The surface this binder covers on BAF nuclear assembly factor 1 is a largely hydrophobic patch of helices, bordered by loops that offer backbone groups and charged side chains. All structures and binding effects described here are inferred by computation, and none has been measured.

The target sequence is: MCCARNSTACTALTLSNQAKYFTGVVVFDSKETMSSTSQKHKDFVAEPMGEKPVMALAGIGEVLGKRLEDKGFDKAYVVLGQFLVLKKDEELFRDWLKDTCGANVKQQGDCYGCLKEWCDAFL

The starting nanobody, numbered sequentially along its chain, is: QWQLVESGGGLVQAGGSLRLSCTASGFTFSGSFLGWYRQTAGNEREWVAFILPNGITFYADSVKGRFTISRDNAKNTVYLQMNSLKPEDTAVYYCAALPLLREDYPGGGGEYWGQGTPVTVSS

Predicted starting complex, target first:
Amino acid sequence: MCCARNSTACTALTLSNQAKYFTGVVVFDSKETMSSTSQKHKDFVAEPMGEKPVMALAGIGEVLGKRLEDKGFDKAYVVLGQFLVLKKDEELFRDWLKDTCGANVKQQGDCYGCLKEWCDAFL
Amino acid sequence: QWQLVESGGGLVQAGGSLRLSCTASGFTFSGSFLGWYRQTAGNEREWVAFILPNGITFYADSVKGRFTISRDNAKNTVYLQMNSLKPEDTAVYYCAALPLLREDYPGGGGEYWGQGTPVTVSS
């Protein structure tokens, strides 16, 4: 259920190319079209992830990033590998992230949403 | 044109071994996720093993300890060594590639798949 449906949500999707609103996106007070989507999220999903560090993922800061790196998840693509192993299942991935690096509910959601949108765009 | 070609499948007795190979043409595996999936009649494809650009591997629980995935970037080939084969390993095996870098991207999104190589394990 996030944001109605999507991203630049944002921008014109199959249903509309202009002034259509996105379900769940209700407040804009700046140039950002996605009120709840962070710049970190937008930057990550804008291009193939390449060799980006794990901290490039939304929801993963220095503390969680260090914990993930210590367990061998130093690149975003390693976390993507785990996400794919879990068949992109939201609940399983959130639980894995919590168990692996101690992510809270918000951080779990941010990281999941970031990977899901990346996969939707590039897979 | 790009292409993935699997080989090495066949008929084998339970307890035996096979080595599957998958070679790419038209693009390079460097910087790609590489994986093996399998499919039995009437079922969805299931993942078997992944190998990441940095060499980290993931295995489905049903094959851990028996199967080993590896890659040879110079030969543009990914392998699946299957030991201690069981009748339930009978399936059509597919290799898959997911490019993560734009330079290795042959155009268009999504995973790339071979046509499959059948493996039959008789009791």
């Amino acid at each position: 259920m996030c944001c109605a449906r999507n991203s630049t949500a944002c921008t014109a999707l199959t249903l509309s190319n202009q002034a259509k609103y996105f379900t769940g996106v209700v407040v804009f007070d700046s140039k950002e079209t996605m009120s709840s989507t962070s710049q970190k999220h937008k930057d990550f999903v804008a291009e193939p992830m390449g060799e980006k560090p794990v901290m490039a993922l939304a929801g993963i800061g220095e503390v969680l990033g260090k914990r993930l790196e210590d367990k061998g998840f130093d690149k975003a693509y390693v976390v993507l590998g785990q996400f794919l192993v879990l068949k992109k299942d939201e609940e399983l991935f959130r639980d894995w992230l919590k168990d692996t690096c101690g992510a809270n509910v918000k951080q779990q959601g941010d990281c999941y949403g970031c990977l899901k949108e990346w996969c939707d765009a590039f897979l | 044109q790009w292409q993935l070609v699997e080989s090495g499948g066949g008929l084998v007795q339970a307890g035996g071994s096979l080595r599957l190979s998958c070679t790419a043409s038209g693009f390079t595996f460097s910087g790609s996720f590489l994986g093996w999936y399998r499919q039995t009649a009437g079922n969805e494809r299931e993942w078997v093993a992944f190998i990441l650009p940095n060499g980290i591997t993931f295995y489905a629980d049903s094959v851990k300890g028996r199967f080993t995935i590896s890659r040879d970037n110079a030969k543009n080939t990914v392998y699946l060594q299957m030991n201690s084969l069981k009748p339930e390993d009978t399936a059509v095996y597919y290799c898959a590639a997911l490019p993560l870098l734009r330079e290795d991207y042959p155009g268009g999104g999504g995973e790339y798949w071979g046509q499959g190589t059948p493996v039959t394990v008789s009791s």

At the start, the binder's F33 in CDR1 lies against target Y77, L80, G81 and L84. CDR2 and framework W47 cover the same helical stretch, from target Y77 to V85, while CDR3 reaches target G50, F122 and L123.

What does L100F do in CDR3? It is predicted to diminish binding, so the starting design remains the current lead. The binder's leucine rests on target Y77 and makes a backbone hydrogen bond with target G50. With phenylalanine, the binder cannot be placed reliably, perhaps because a rigid ring fits poorly where the loop runs close to the target.

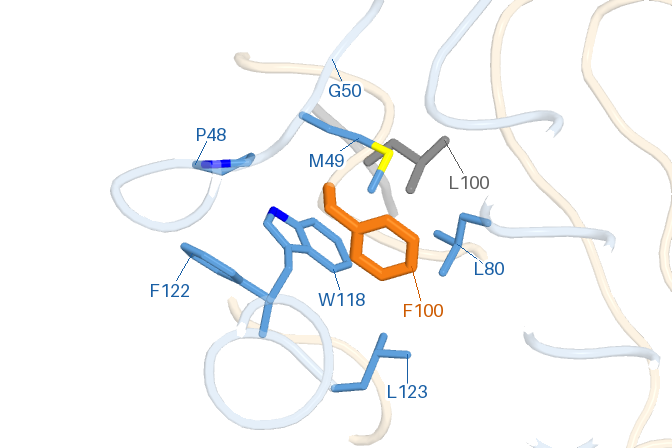
L100F near target M49, G50, L80 and W118, with the old side chain gray, the new one orange and target residues blue. Only one of the repeated predictions is pictured each time, with dashes for its possible hydrogen bonds; a bond that most other predictions lack is treated as absent in the text.

How does Y105R fare, further along CDR3? This mutant is superior by the score and becomes the current lead. Tyrosine only grazes target F122, whereas arginine packs against it and hydrogen-bonds to its backbone. A long, flexible side chain tipped with hydrogen-bond donors seems well suited to this end of the target chain.

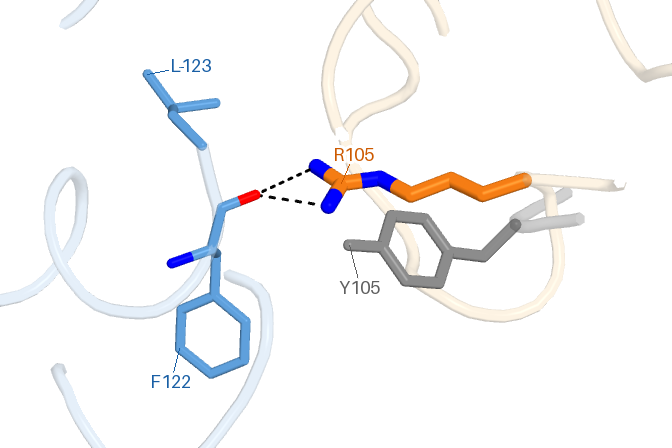
Y105R beside target F122 and L123.

With R105 in place, what comes of L52F in CDR2? It is predicted to diminish binding sharply and is not kept. Leucine sits against target Y77 and V78, and the mutant has no dependable docking arrangement. The ring may be hard to accommodate among the binder side chains that surround it in this design.

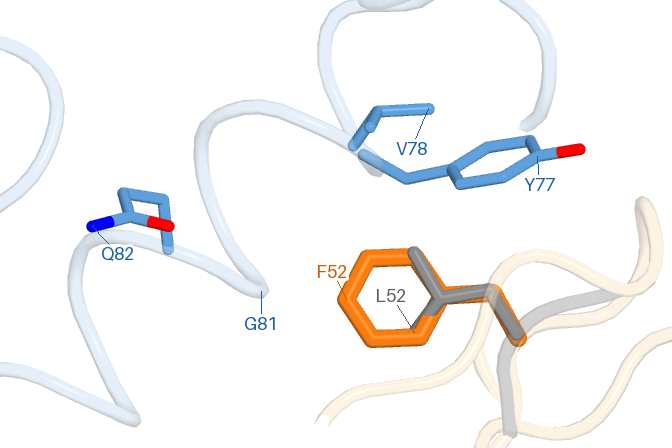
L52F laid onto the earlier design's pose, with target Y77, V78, G81 and Q82.

What about F58L, which trades a CDR2 ring for a branched chain? The mutant is inferior by the score, and the current lead stands. Phenylalanine covers target G81, Q82 and V85. Leucine keeps G81 and V85 but loses Q82, and this thinner coverage of the helix may account for the cost.

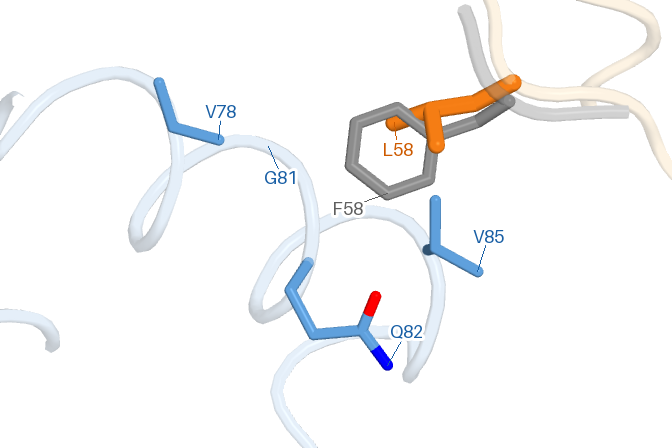
F58L facing target V78, G81, Q82 and V85.

What happens with F50N+N54L+R105T, spanning CDR2 and CDR3? The combination is far inferior by the score and is dropped. In the current lead, F50 packs against target L84 and V85, N54 touches target Y77 and bonds to it through the binder's backbone, and R105 holds target F122. The mutant yields no trustworthy complex. Losing a hydrophobic ring or arginine's reach could each hurt, but the effects cannot be separated.

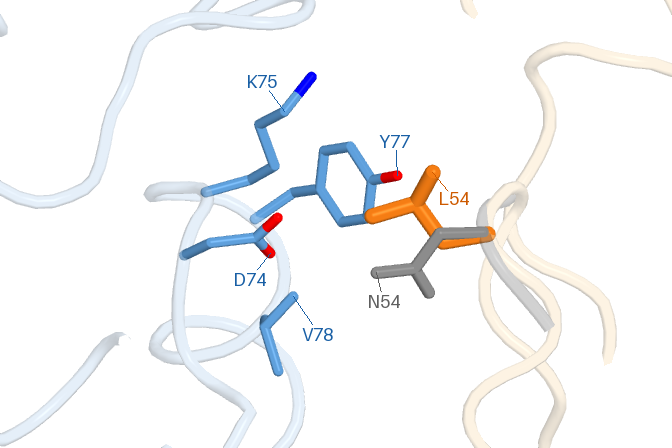
N54L laid onto the earlier design's pose, near target D74, K75, Y77 and V78.

How does the binder respond to the added hydroxyl groups of F50Y+L100Y+L101T? They are predicted to diminish binding greatly, leaving the current lead unchanged. The original side chains are all nonpolar, with F50 on target L84 and V85, L100 on target Y77, and L101 on target G50. The mutant's placement is uncertain. Burying a hydroxyl without a partner is costly, which is one possible explanation.

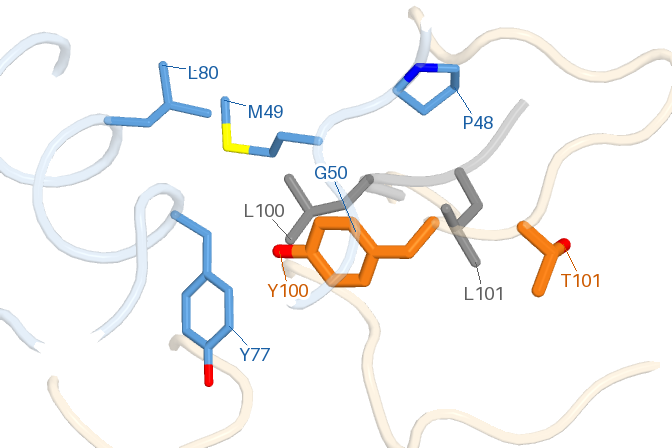
L100Y+L101T near target P48, M49, G50, Y77 and L80.

What should we expect from I56L+L100Y+L101Y? It scores as far inferior and is set aside. The binder's I56 in CDR2 normally meets target V78, while the CDR3 leucines meet target Y77 and G50. No clear binding mode emerges after the change. Every mutant with a ring at position 100 has lost ground, which suggests a size limit, although the accompanying mutations may contribute here.

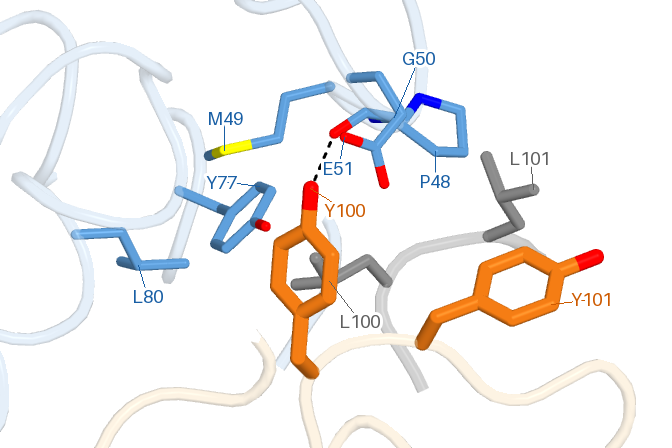
L100Y+L101Y near target P48, M49, G50, E51 and Y77.

What does a proline do in CDR2, as in F58P? It is predicted to diminish binding severely, so F58 stays. The ring that covers target G81, Q82 and V85 is gone, and the complex can no longer be modelled with confidence. Proline also restricts the backbone and removes its amide hydrogen, which may explain why it fares worse than leucine.

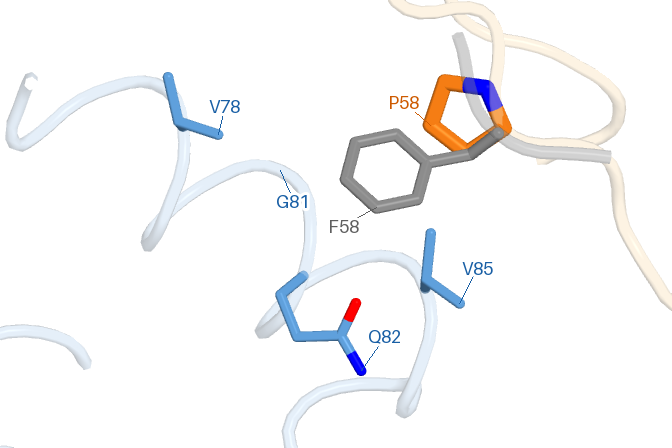
F58P opposite target V78, G81, Q82 and V85.

Where does F50Y+N54Y+R102G land? Far inferior by the score, it does not displace the current lead. It alters the binder's F50 over target L84 and V85, N54 beside target Y77, and R102 in CDR3, which only brushes target P48. With no reliable structure for the mutant, the contacts cannot tell us which mutation matters most.

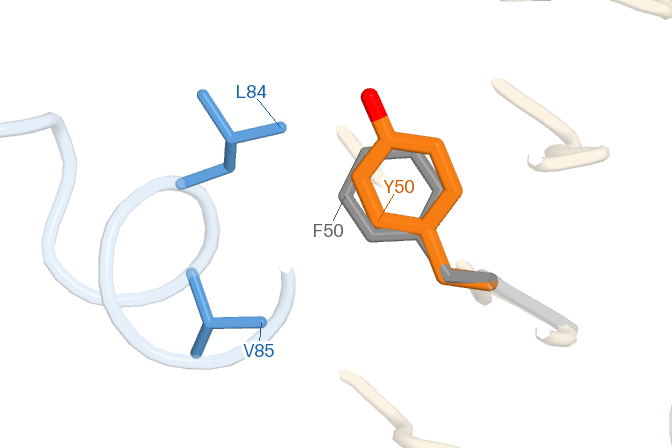
F50Y laid onto the earlier design's pose, with target L84 and V85.

And N54E+F58W+L101V? This set is predicted to diminish binding strongly and is discarded. It puts a charge where the binder meets target Y77, a larger ring over target G81, Q82 and V85, and a shorter branch by target G50. The binder finds no convincing position, and any of these changes could be responsible.

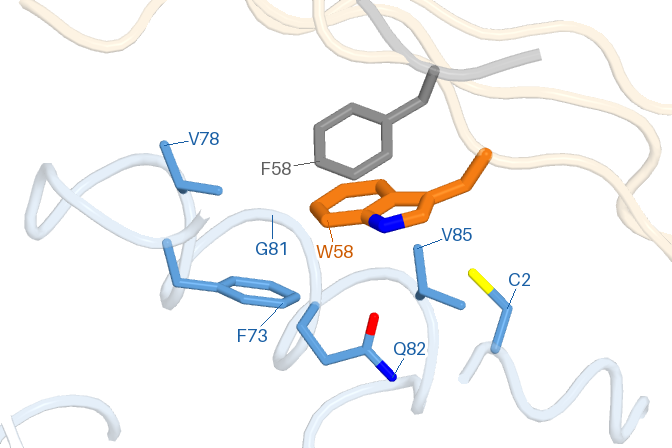
F58W with target F73, V78, G81, Q82 and V85.

What follows when F50A trims a CDR2 ring to a methyl group? The mutant is far inferior by the score, and F50 is retained. Alanine has little with which to replace the packing on target L84 and V85, and the docking becomes uncertain. As a lone mutation, it suggests that this nonpolar patch needs a substantial hydrophobic partner.

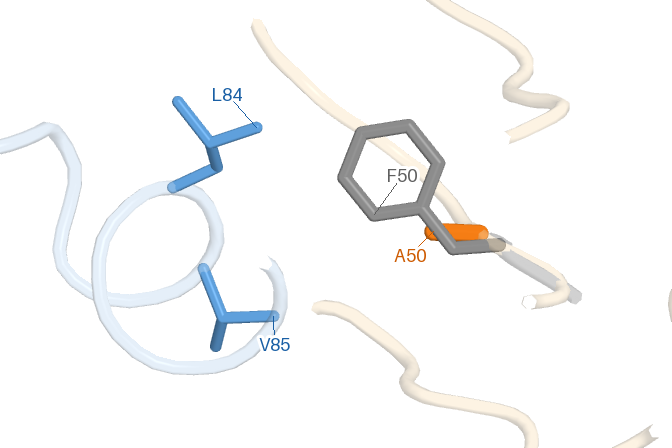
F50A opposite target L84 and V85.

How does CDR1 take F33N? The mutation is predicted to diminish binding by a wide margin and is not adopted. Phenylalanine spans target Y77, L80, G81 and L84, while the asparagine mutant has no well-defined fit. A polar amide probably gains too little on this greasy surface to pay for shedding its water.

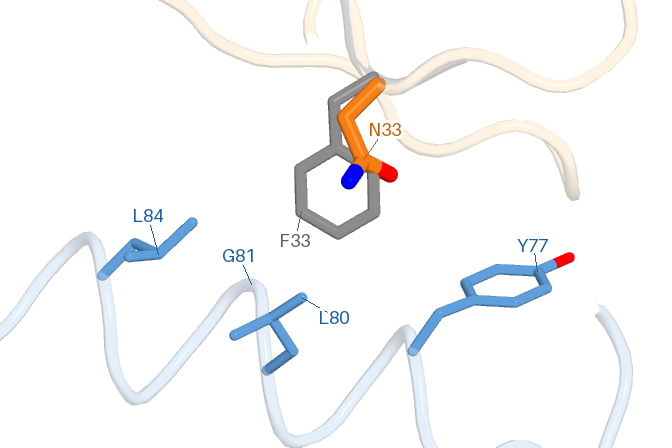
F33N laid onto the earlier design's pose, with target Y77, L80, G81 and L84.

What do F33I+L52F+F58L do together across CDR1 and CDR2? They are predicted to boost binding greatly, and this mutant becomes the current lead. The binder's I33 keeps target Y77 and L80 but gives up G81 and L84. F52 holds target Y77 and V78 and extends to G81, while L58 retains only a faint touch on target Q82. Elsewhere, binder F50 gains target G81, binder N54 hydrogen-bonds to target D74, and framework E44 forms a salt bridge with target K87.

Recall that L52F and F58L each lost ground alone. A plausible reading is that shrinking residue 33 makes room for the ring at 52 to settle over target G81, where the lack of a side chain leaves a hollow in the helix. The gain nevertheless belongs to the combination.

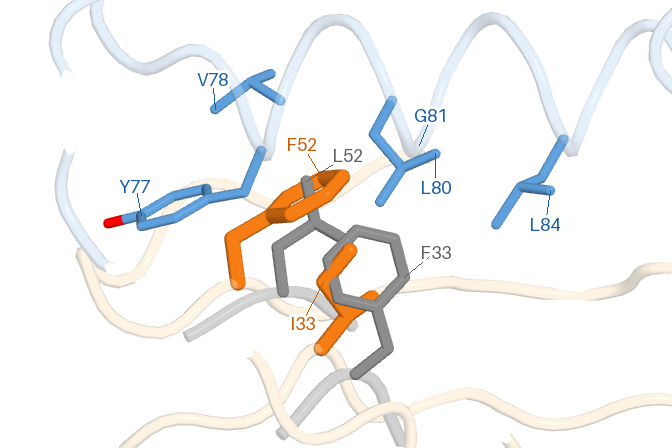
F33I+L52F against target Y77, V78, L80, G81 and L84.

What if L101G removes a CDR3 side chain altogether? The result is superior by the score and takes over as the current lead. Leucine leans on target G50, whereas glycine merely skims target P48 and G50. Next door, however, binder L100 gains a backbone hydrogen bond with target M49. Glycine's flexibility may let the two backbones align better, outweighing the lost packing.

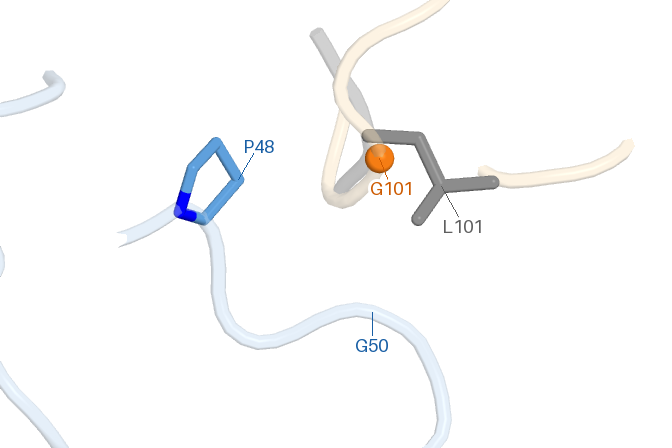
L101G beside target P48 and G50.

How does F52L+R102P+G110D compare? It is predicted to diminish binding steeply and is not carried forward. Leucine at binder position 52 keeps target Y77 and V78 but loses G81. In CDR3, P102 still packs against target P48 but lacks the salt bridge that R102 now makes with target E47. D110 makes no lasting contact where glycine lightly touched target F122 and L123.

Binder L58 picks up target G81 and V85, but binder F50, N54 and E111 lose target G81, D74 and L123, respectively. The cost may be spread across both the central packing and the polar rim.

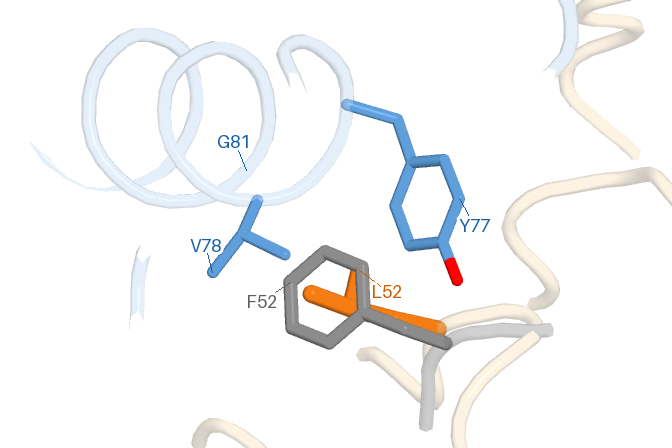
F52L facing target Y77, V78 and G81.

What does I33F do when it returns the original ring to CDR1? The mutant is far inferior by the score, so I33 stays. Isoleucine in the current lead rests on target L80, and with phenylalanine no credible arrangement is found. F33 was acceptable alongside L52, but both designs that pair it with F52 fare badly, supporting the inference that these rings compete for space.

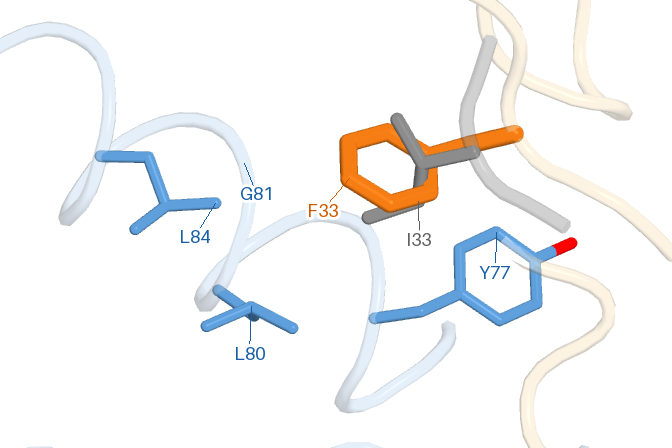
I33F near target Y77, L80, G81 and L84.

The best design overall carries F33I+L52F+F58L+L101G+Y105R. It is far superior to the start by the score, and its interface is predicted with confidence.

Its sequence is: QWQLVESGGGLVQAGGSLRLSCTASGFTFSGSILGWYRQTAGNEREWVAFIFPNGITLYADSVKGRFTISRDNAKNTVYLQMNSLKPEDTAVYYCAALPLGREDRPGGGGEYWGQGTPVTVSS

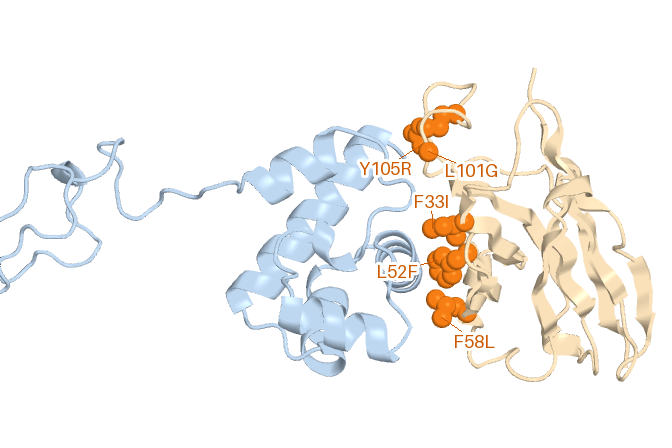
The whole final complex, with the target pale blue, the binder pale orange and side chains that differ from the start as orange spheres.

So what does this target want from a binder? The predictions favor closely fitted hydrophobic cover on the helix from target Y77 to V85. On the binder, that means a compact I33 on target L80, an aromatic F52 over target Y77, V78 and G81, and an aromatic F50 over target G81, L84 and V85, supported by the binder's W47, P53 and I56. Leucine at binder position 58 is favored only as part of the combination with I33 and F52.

Around the rim, they favor a leucine at binder position 100 followed by a flexible glycine, with backbone hydrogen bonds to target M49 and G50. Polar partners complete the modelled interface: binder R105 with the backbone of target F122, R102 with target E47, N54 with target D74, and E44 with target K87.

They disfavor, on the binder, phenylalanines at both 33 and 52, a polar amide at 33, a tiny side chain at 50, proline at 58 and an aromatic ring at 100. Neighboring side chains are best chosen together, since a mutation predicted to diminish binding alone can belong to the best combination.